The nanobody covered a stretch of β-sheet and its adjoining loops on a Gp49 family protein from Pseudomonadota, a surface where aromatic and aliphatic side chains lie among polar and charged ones. None of these binders was made or assayed, so all structures and outcomes are predictions.

Target sequence: MDKQTKVTVERIDALRDQLEPHYFVLNTTTYCMLMLPNGFTVAEGMSACVDPANFNAELGEVYALQNAMTKAVNELWRMEGYRLAQELAPV

Starting nanobody: QLQLVESGGGLVQAGGSMRLSCAASGSISRFVMGWHRQAPGKQRELVAAIMDDGPVYQDSVKGRFTISRDNTKNTVYLQMNSLKVEDTAVYYCARLNGGRTDNAYWGQGTQVTVSS

Predicted starting complex, target first:
């Protein structure tokens, strides 16, 4: 019986694929929250409009999502690593 | 269903202070909570939100308003200092689940009136 001893890219990709983006705007900054279906927020990202005259809501969401997703992948690796470490050698 | 109940509003003179509370019927931990306001004849606007990374504020209230929360009491607060007549509005607490507001949970609102 194979025992899982490392976090796999496939596992991280499966979690990443479940992330749901939620957006809000405050001033001219777009914020993106990436949440698992159970409401757990994995990461938050933002996109500040460089020139307020150029504010575009759709572009703000694209950039905020990209920012949040980079953070989310890093958080997923860390959280899954901790989960597995506890399973293998509880502290 | 999550329920949000705002309290603490009332009449206050300009320059004064007021603290709003929002009691939630369920856990608010790991959700983004916000305070919105709607002045007569105006659209509802977000004035403060509190995320895991901390609070963010509308420019017009930054430095005067402080959002905070107590997850053990499922309560969100808005401390409002140096109040201006322009702050007069109905204040609503919200749990921001949907970025386009279609899944947000809203309270009934509490009136804040700032007199000169």

Numbering runs sequentially along each chain and follows no antibody scheme. At the start, the binder's CDR1 lay against target Met33 and the Gly39 to Thr41 loop. CDR2 and nearby framework residues covered target Phe24, Leu26, Asn27, Tyr31 and Glu44, while CDR3 met His22 and Phe24. Each round was built on, and compared with, the best design so far, called the reference.

Round 1 made Gln58Leu in CDR2, where the glutamine grazed target Leu26 and Asn27. Predicted binding was essentially unchanged, and the edit was not kept. The leucine settled against target Leu26, but this hydrophobic contact apparently added little.

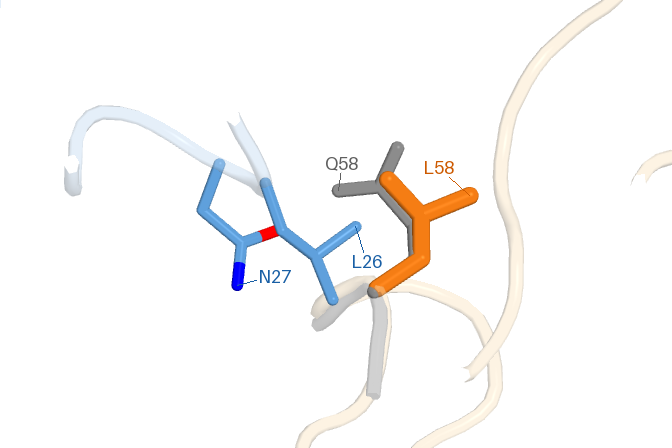
Gln58Leu, with the old side chain in gray, the new one in orange, and target Leu26 and Asn27 in blue. Each close-up shows one of several predicted models, with close polar atoms joined by dashes; the discussion ignores those that don't recur across predictions.

Round 2 combined Asn97Asp and Gly99Asp in CDR3. Asn97 had hydrogen-bonded through its backbone to target His22, which Gly99 only brushed. Computed binding went down sharply, and the variant could not be placed with confidence. Two new carboxylates may have been costly to desolvate, though neither edit can be blamed individually.

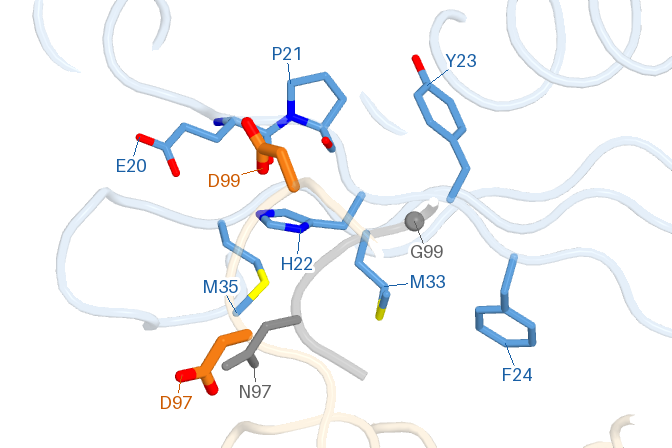
Asn97Asp and Gly99Asp overlaid on the reference pose, near target Glu20, His22, Tyr23 and Phe24.

Round 3 paired Met51Leu in CDR2 with Asn97Lys in CDR3. The methionine had rested on target Tyr31 and Glu44, and the asparagine made the backbone bond to His22. The pair came out ahead in the prediction and became the reference. Both new residues preserved those contacts. Elsewhere, binder Gly99 gained a main-chain hydrogen bond with target Tyr23, binder Asp52 packed against target Glu44, and binder Asp53 no longer sat close to that like charge. The gain may reflect better seating of both loops, but it cannot be assigned to either edit.

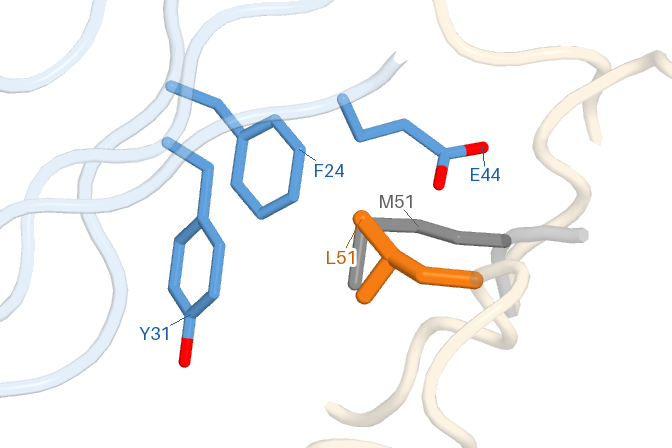
Met51Leu beside target Phe24, Tyr31 and Glu44.

Round 4 tried Gly98Asp in CDR3, at a glycine in light contact with target His22, Tyr23, Phe24 and Met33. It was strongly disfavored by the calculation, which gave no reliable complex. There was probably little room here for a side chain, or the loop needed glycine's backbone freedom.

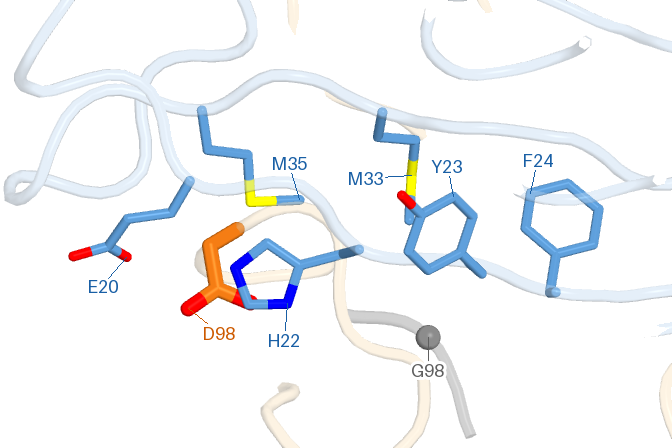
Gly98Asp overlaid on the reference pose, among target His22, Tyr23, Phe24 and Met33.

Round 5 made Arg95Ala in CDR3, where the arginine just reached target Gly39. The variant scored far below the reference, with no dependable binding geometry. So faint a contact does not explain the loss, and the side chain may instead have supported the binder's own loop.

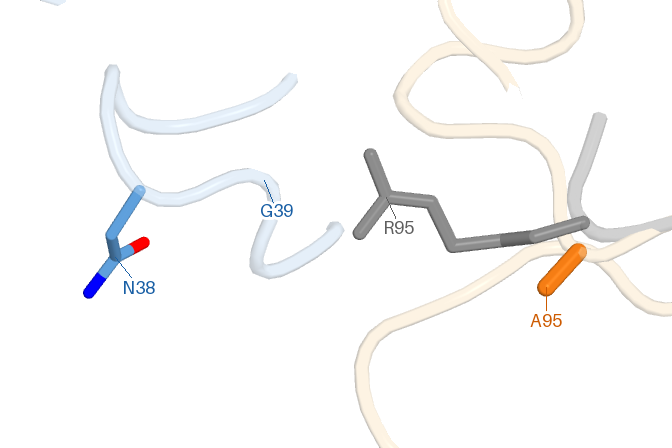
Arg95Ala overlaid on the reference pose, near target Asn38 and Gly39.

Round 6 introduced Gln58Val, at a glutamine that now leaned on target Leu26. Predicted binding was greatly reduced, and the binder's placement became uncertain. Since leucine had been tolerated in the starting design, valine's shorter reach or β-branching seems a likelier cause than its hydrophobicity.

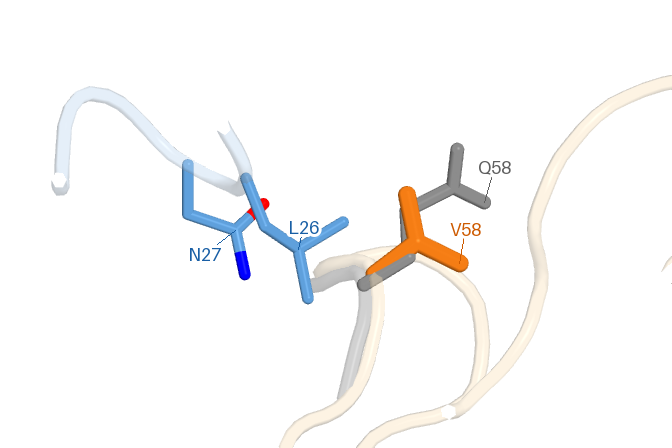
Gln58Val beside target Leu26 and Asn27.

Round 7 made Leu51Lys, where the leucine lay against target Tyr31 and Glu44. Computed binding went down steeply, leaving no trustworthy pose. Lysine could in principle pair with the glutamate, but methionine and leucine probably suited this site because they covered the tyrosine ring without burying a charge.

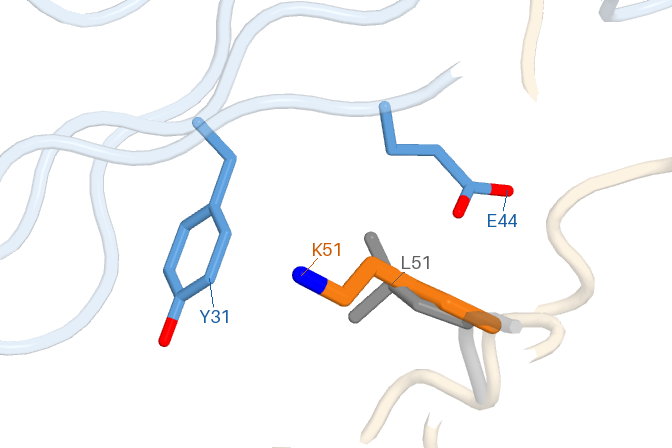
Leu51Lys overlaid on the reference pose, with target Tyr31 and Glu44.

Round 8 tried Arg95Gln, replacing the arginine that skimmed target Gly39. Predicted binding was improved, and the edit joined Leu51 and Lys97 in the reference. The glutamine made only glancing contacts with target Met35 and Gly39, too little to explain the gain. Perhaps it retained structural support that alanine lacked while shedding arginine's bulk and charge.

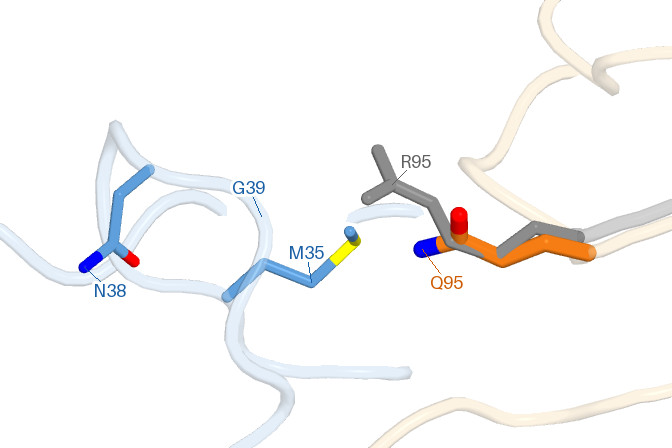
Arg95Gln near target Met35, Asn38 and Gly39.

Round 9 moved to CDR1 with Arg30Gln. The arginine lay against target Phe40 and shared a main-chain hydrogen bond with Thr41. The variant came out far behind in the prediction and had no well-defined pose. Glutamine can make the same backbone bond, so the loss more likely involved arginine's long side chain or its charge.

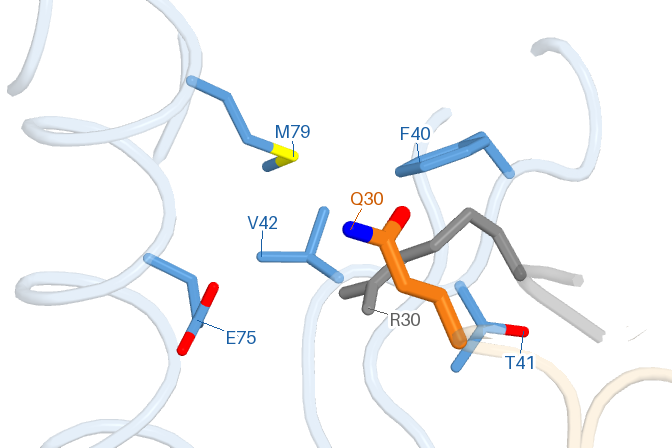
Arg30Gln with target Phe40, Thr41 and Glu75.

Round 10 put Arg30Asp at that same contact with target Phe40 and Thr41. It scored far below the reference, and no credible complex emerged. A short, acidic side chain would be expected to substitute poorly for a long cation beside an aromatic ring.

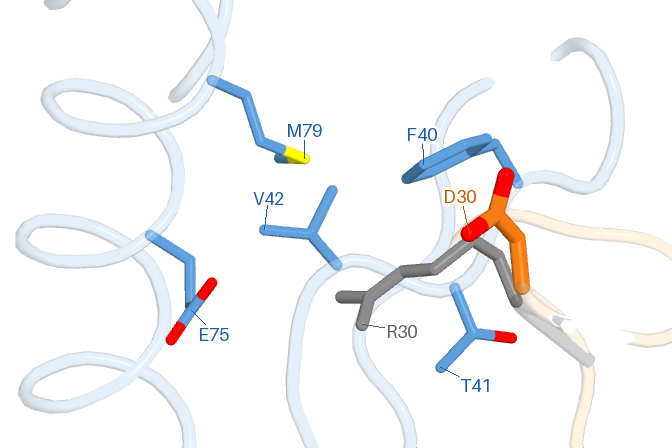
Arg30Asp overlaid on the reference pose, with target Phe40, Thr41 and Glu75.

Round 11 made Gly98Asn, where the glycine lightly touched target His22, Tyr23 and Met33. Predicted binding was severely reduced, and the interface could not be modelled reliably. Because neutral asparagine fared like aspartate, crowding or backbone strain is a better explanation than charge.

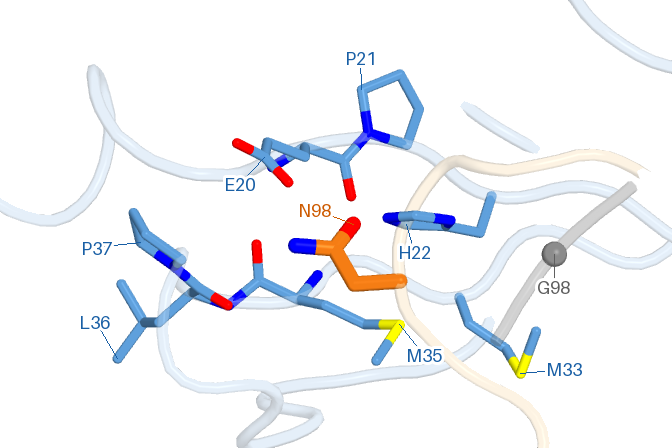
Gly98Asn overlaid on the reference pose, near target His22, Met33 and Met35.

Round 12 combined Arg30Ile with Leu96Gly. The arginine engaged target Phe40 and Thr41, while the CDR3 leucine sat on Phe24 and Met33. The pair was heavily disfavored by the calculation, with no convincing placement. Packing may have been lost in both loops, but the two effects cannot be separated.

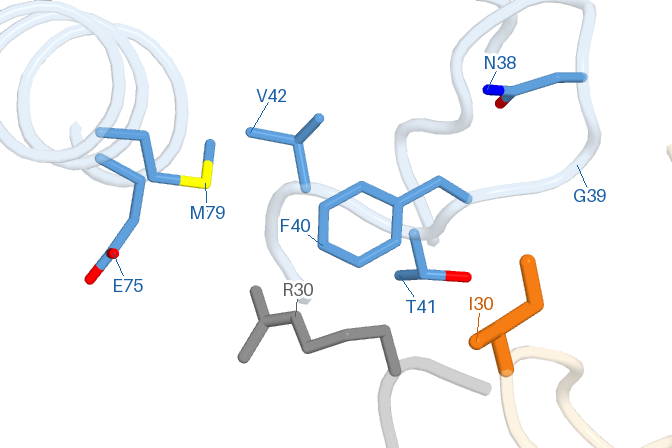
Arg30Ile beside target Gly39, Phe40 and Thr41.

Round 13 made Leu96His alone, changing the residue over target Phe24 and Met33. It scored about level with the reference, which kept its leucine. The histidine packed against target His22 and hydrogen-bonded to it, while binder Phe31 gained contacts with target Asn38 and Phe40, and binder Val32 with Met35. In exchange, binder Val32 and Leu51 lost their packing with target Glu44, and binder Asp53 lost a salt bridge to target Lys71. These gains and losses seem to have cancelled.

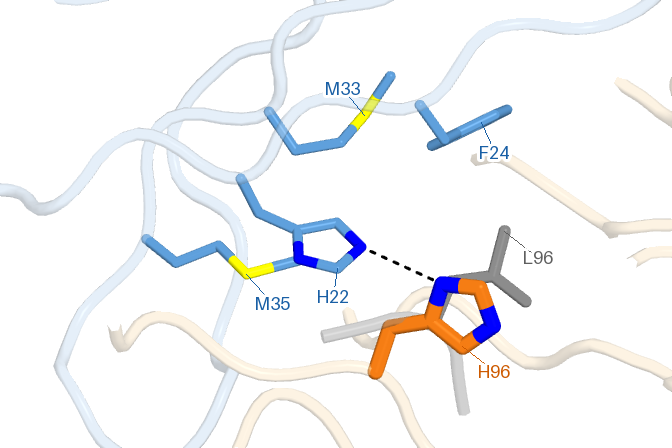
Leu96His among target His22, Phe24, Met33 and Met35.

Round 14 tried Arg30Thr, at the arginine adjoining target Phe40 and Thr41. Computed binding went far down, and the pose was uncertain. Like glutamine and aspartate, threonine presumably lacked the reach or positive charge that suited this spot.

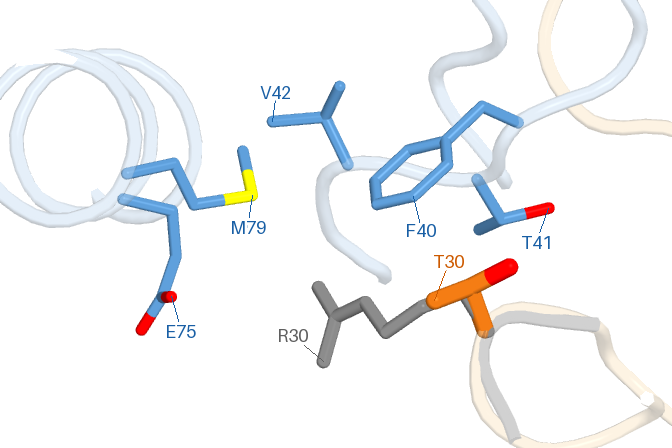
Arg30Thr overlaid on the reference pose, with target Phe40, Thr41 and Glu75.

Round 15 paired Gln58Tyr with Lys97Ile. In this reference the glutamine only brushed target Leu26 and Asn27, and the lysine's backbone bonded to His22. The variant came out far behind in the prediction, without an interpretable interface. A bulky ring at 58 or a β-branched residue at 97 could have been responsible, but neither was tried alone.

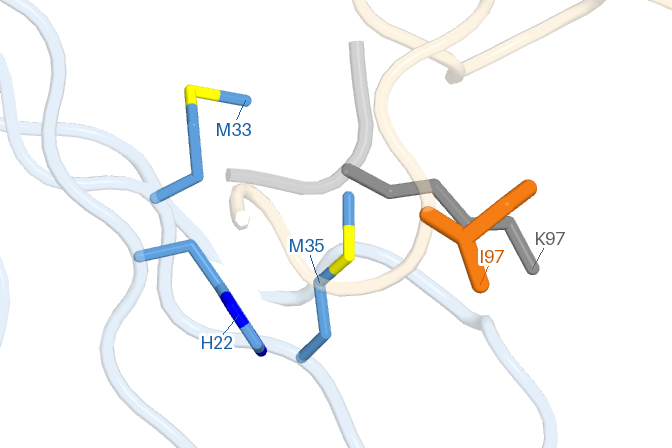
Lys97Ile near target His22, Met33 and Met35.

Round 16 made Gly99Tyr in CDR3, where the glycine shared a main-chain hydrogen bond with target Tyr23. The edit was favored by the calculation and entered the reference. The tyrosine kept that bond, laid its ring against target Tyr23 and Phe24, and hydrogen-bonded to Glu61 on a target helix. Binder Thr101 also gained a hydrogen bond to target His22. A ring tipped with a hydroxyl plausibly suited this aromatic patch bordered by an acid, which might have repelled the aspartate tried in round 2.

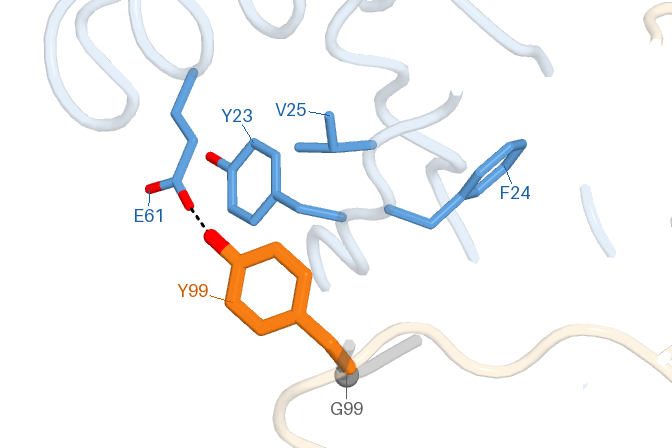
Gly99Tyr with target Tyr23, Phe24, Val25 and Glu61.

That variant was the best overall, carrying Met51Leu, Arg95Gln, Asn97Lys and Gly99Tyr. Its predicted binding was greatly improved over the start, although the modelled interface was only moderately confident.

Final nanobody: QLQLVESGGGLVQAGGSMRLSCAASGSISRFVMGWHRQAPGKQRELVAAILDDGPVYQDSVKGRFTISRDNTKNTVYLQMNSLKVEDTAVYYCAQLKGYRTDNAYWGQGTQVTVSS

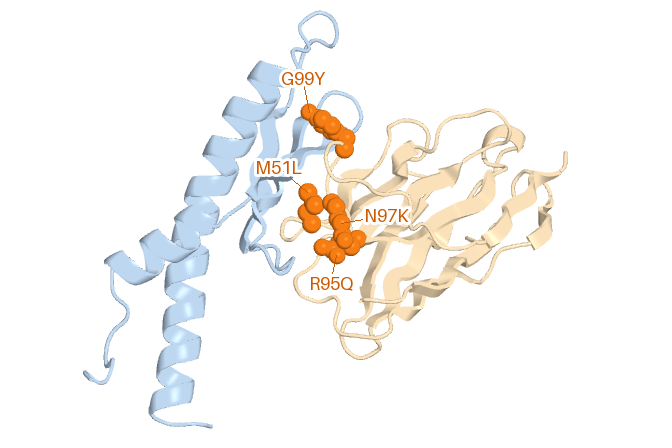
The whole final complex, with the target in pale blue, the binder in pale orange and the side chains that differ from the start as orange spheres.

Taken together, the predictions favored a binder that covered the target's sheet with nonpolar side chains: Leu46, Leu51, Val56, Leu96 and Val32 over target Phe24, Leu26, Tyr31 and Met33, with histidine an even trade at 96. Around that patch, the backbone of binder residues 30, 52, 57, 59, 97 and 99 hydrogen-bonded to target Thr41, Glu44, Asn27, His22 and Tyr23. Binder Asp53 and Arg100 formed salt bridges with target Lys71 and Glu61, though no edit probed them.

On the binder, the calculations preferred arginine at 30 against target Phe40, glutamine at 95, glycine at 98, and tyrosine at 99 to span the target's aromatic residues and Glu61. Lysine at 97 was supported only together with leucine at 51. They argued against shorter replacements for Arg30, lysine at 51, valine at 58, alanine at 95, and aspartate or asparagine at 98, as well as a pair of acidic side chains at 97 and 99.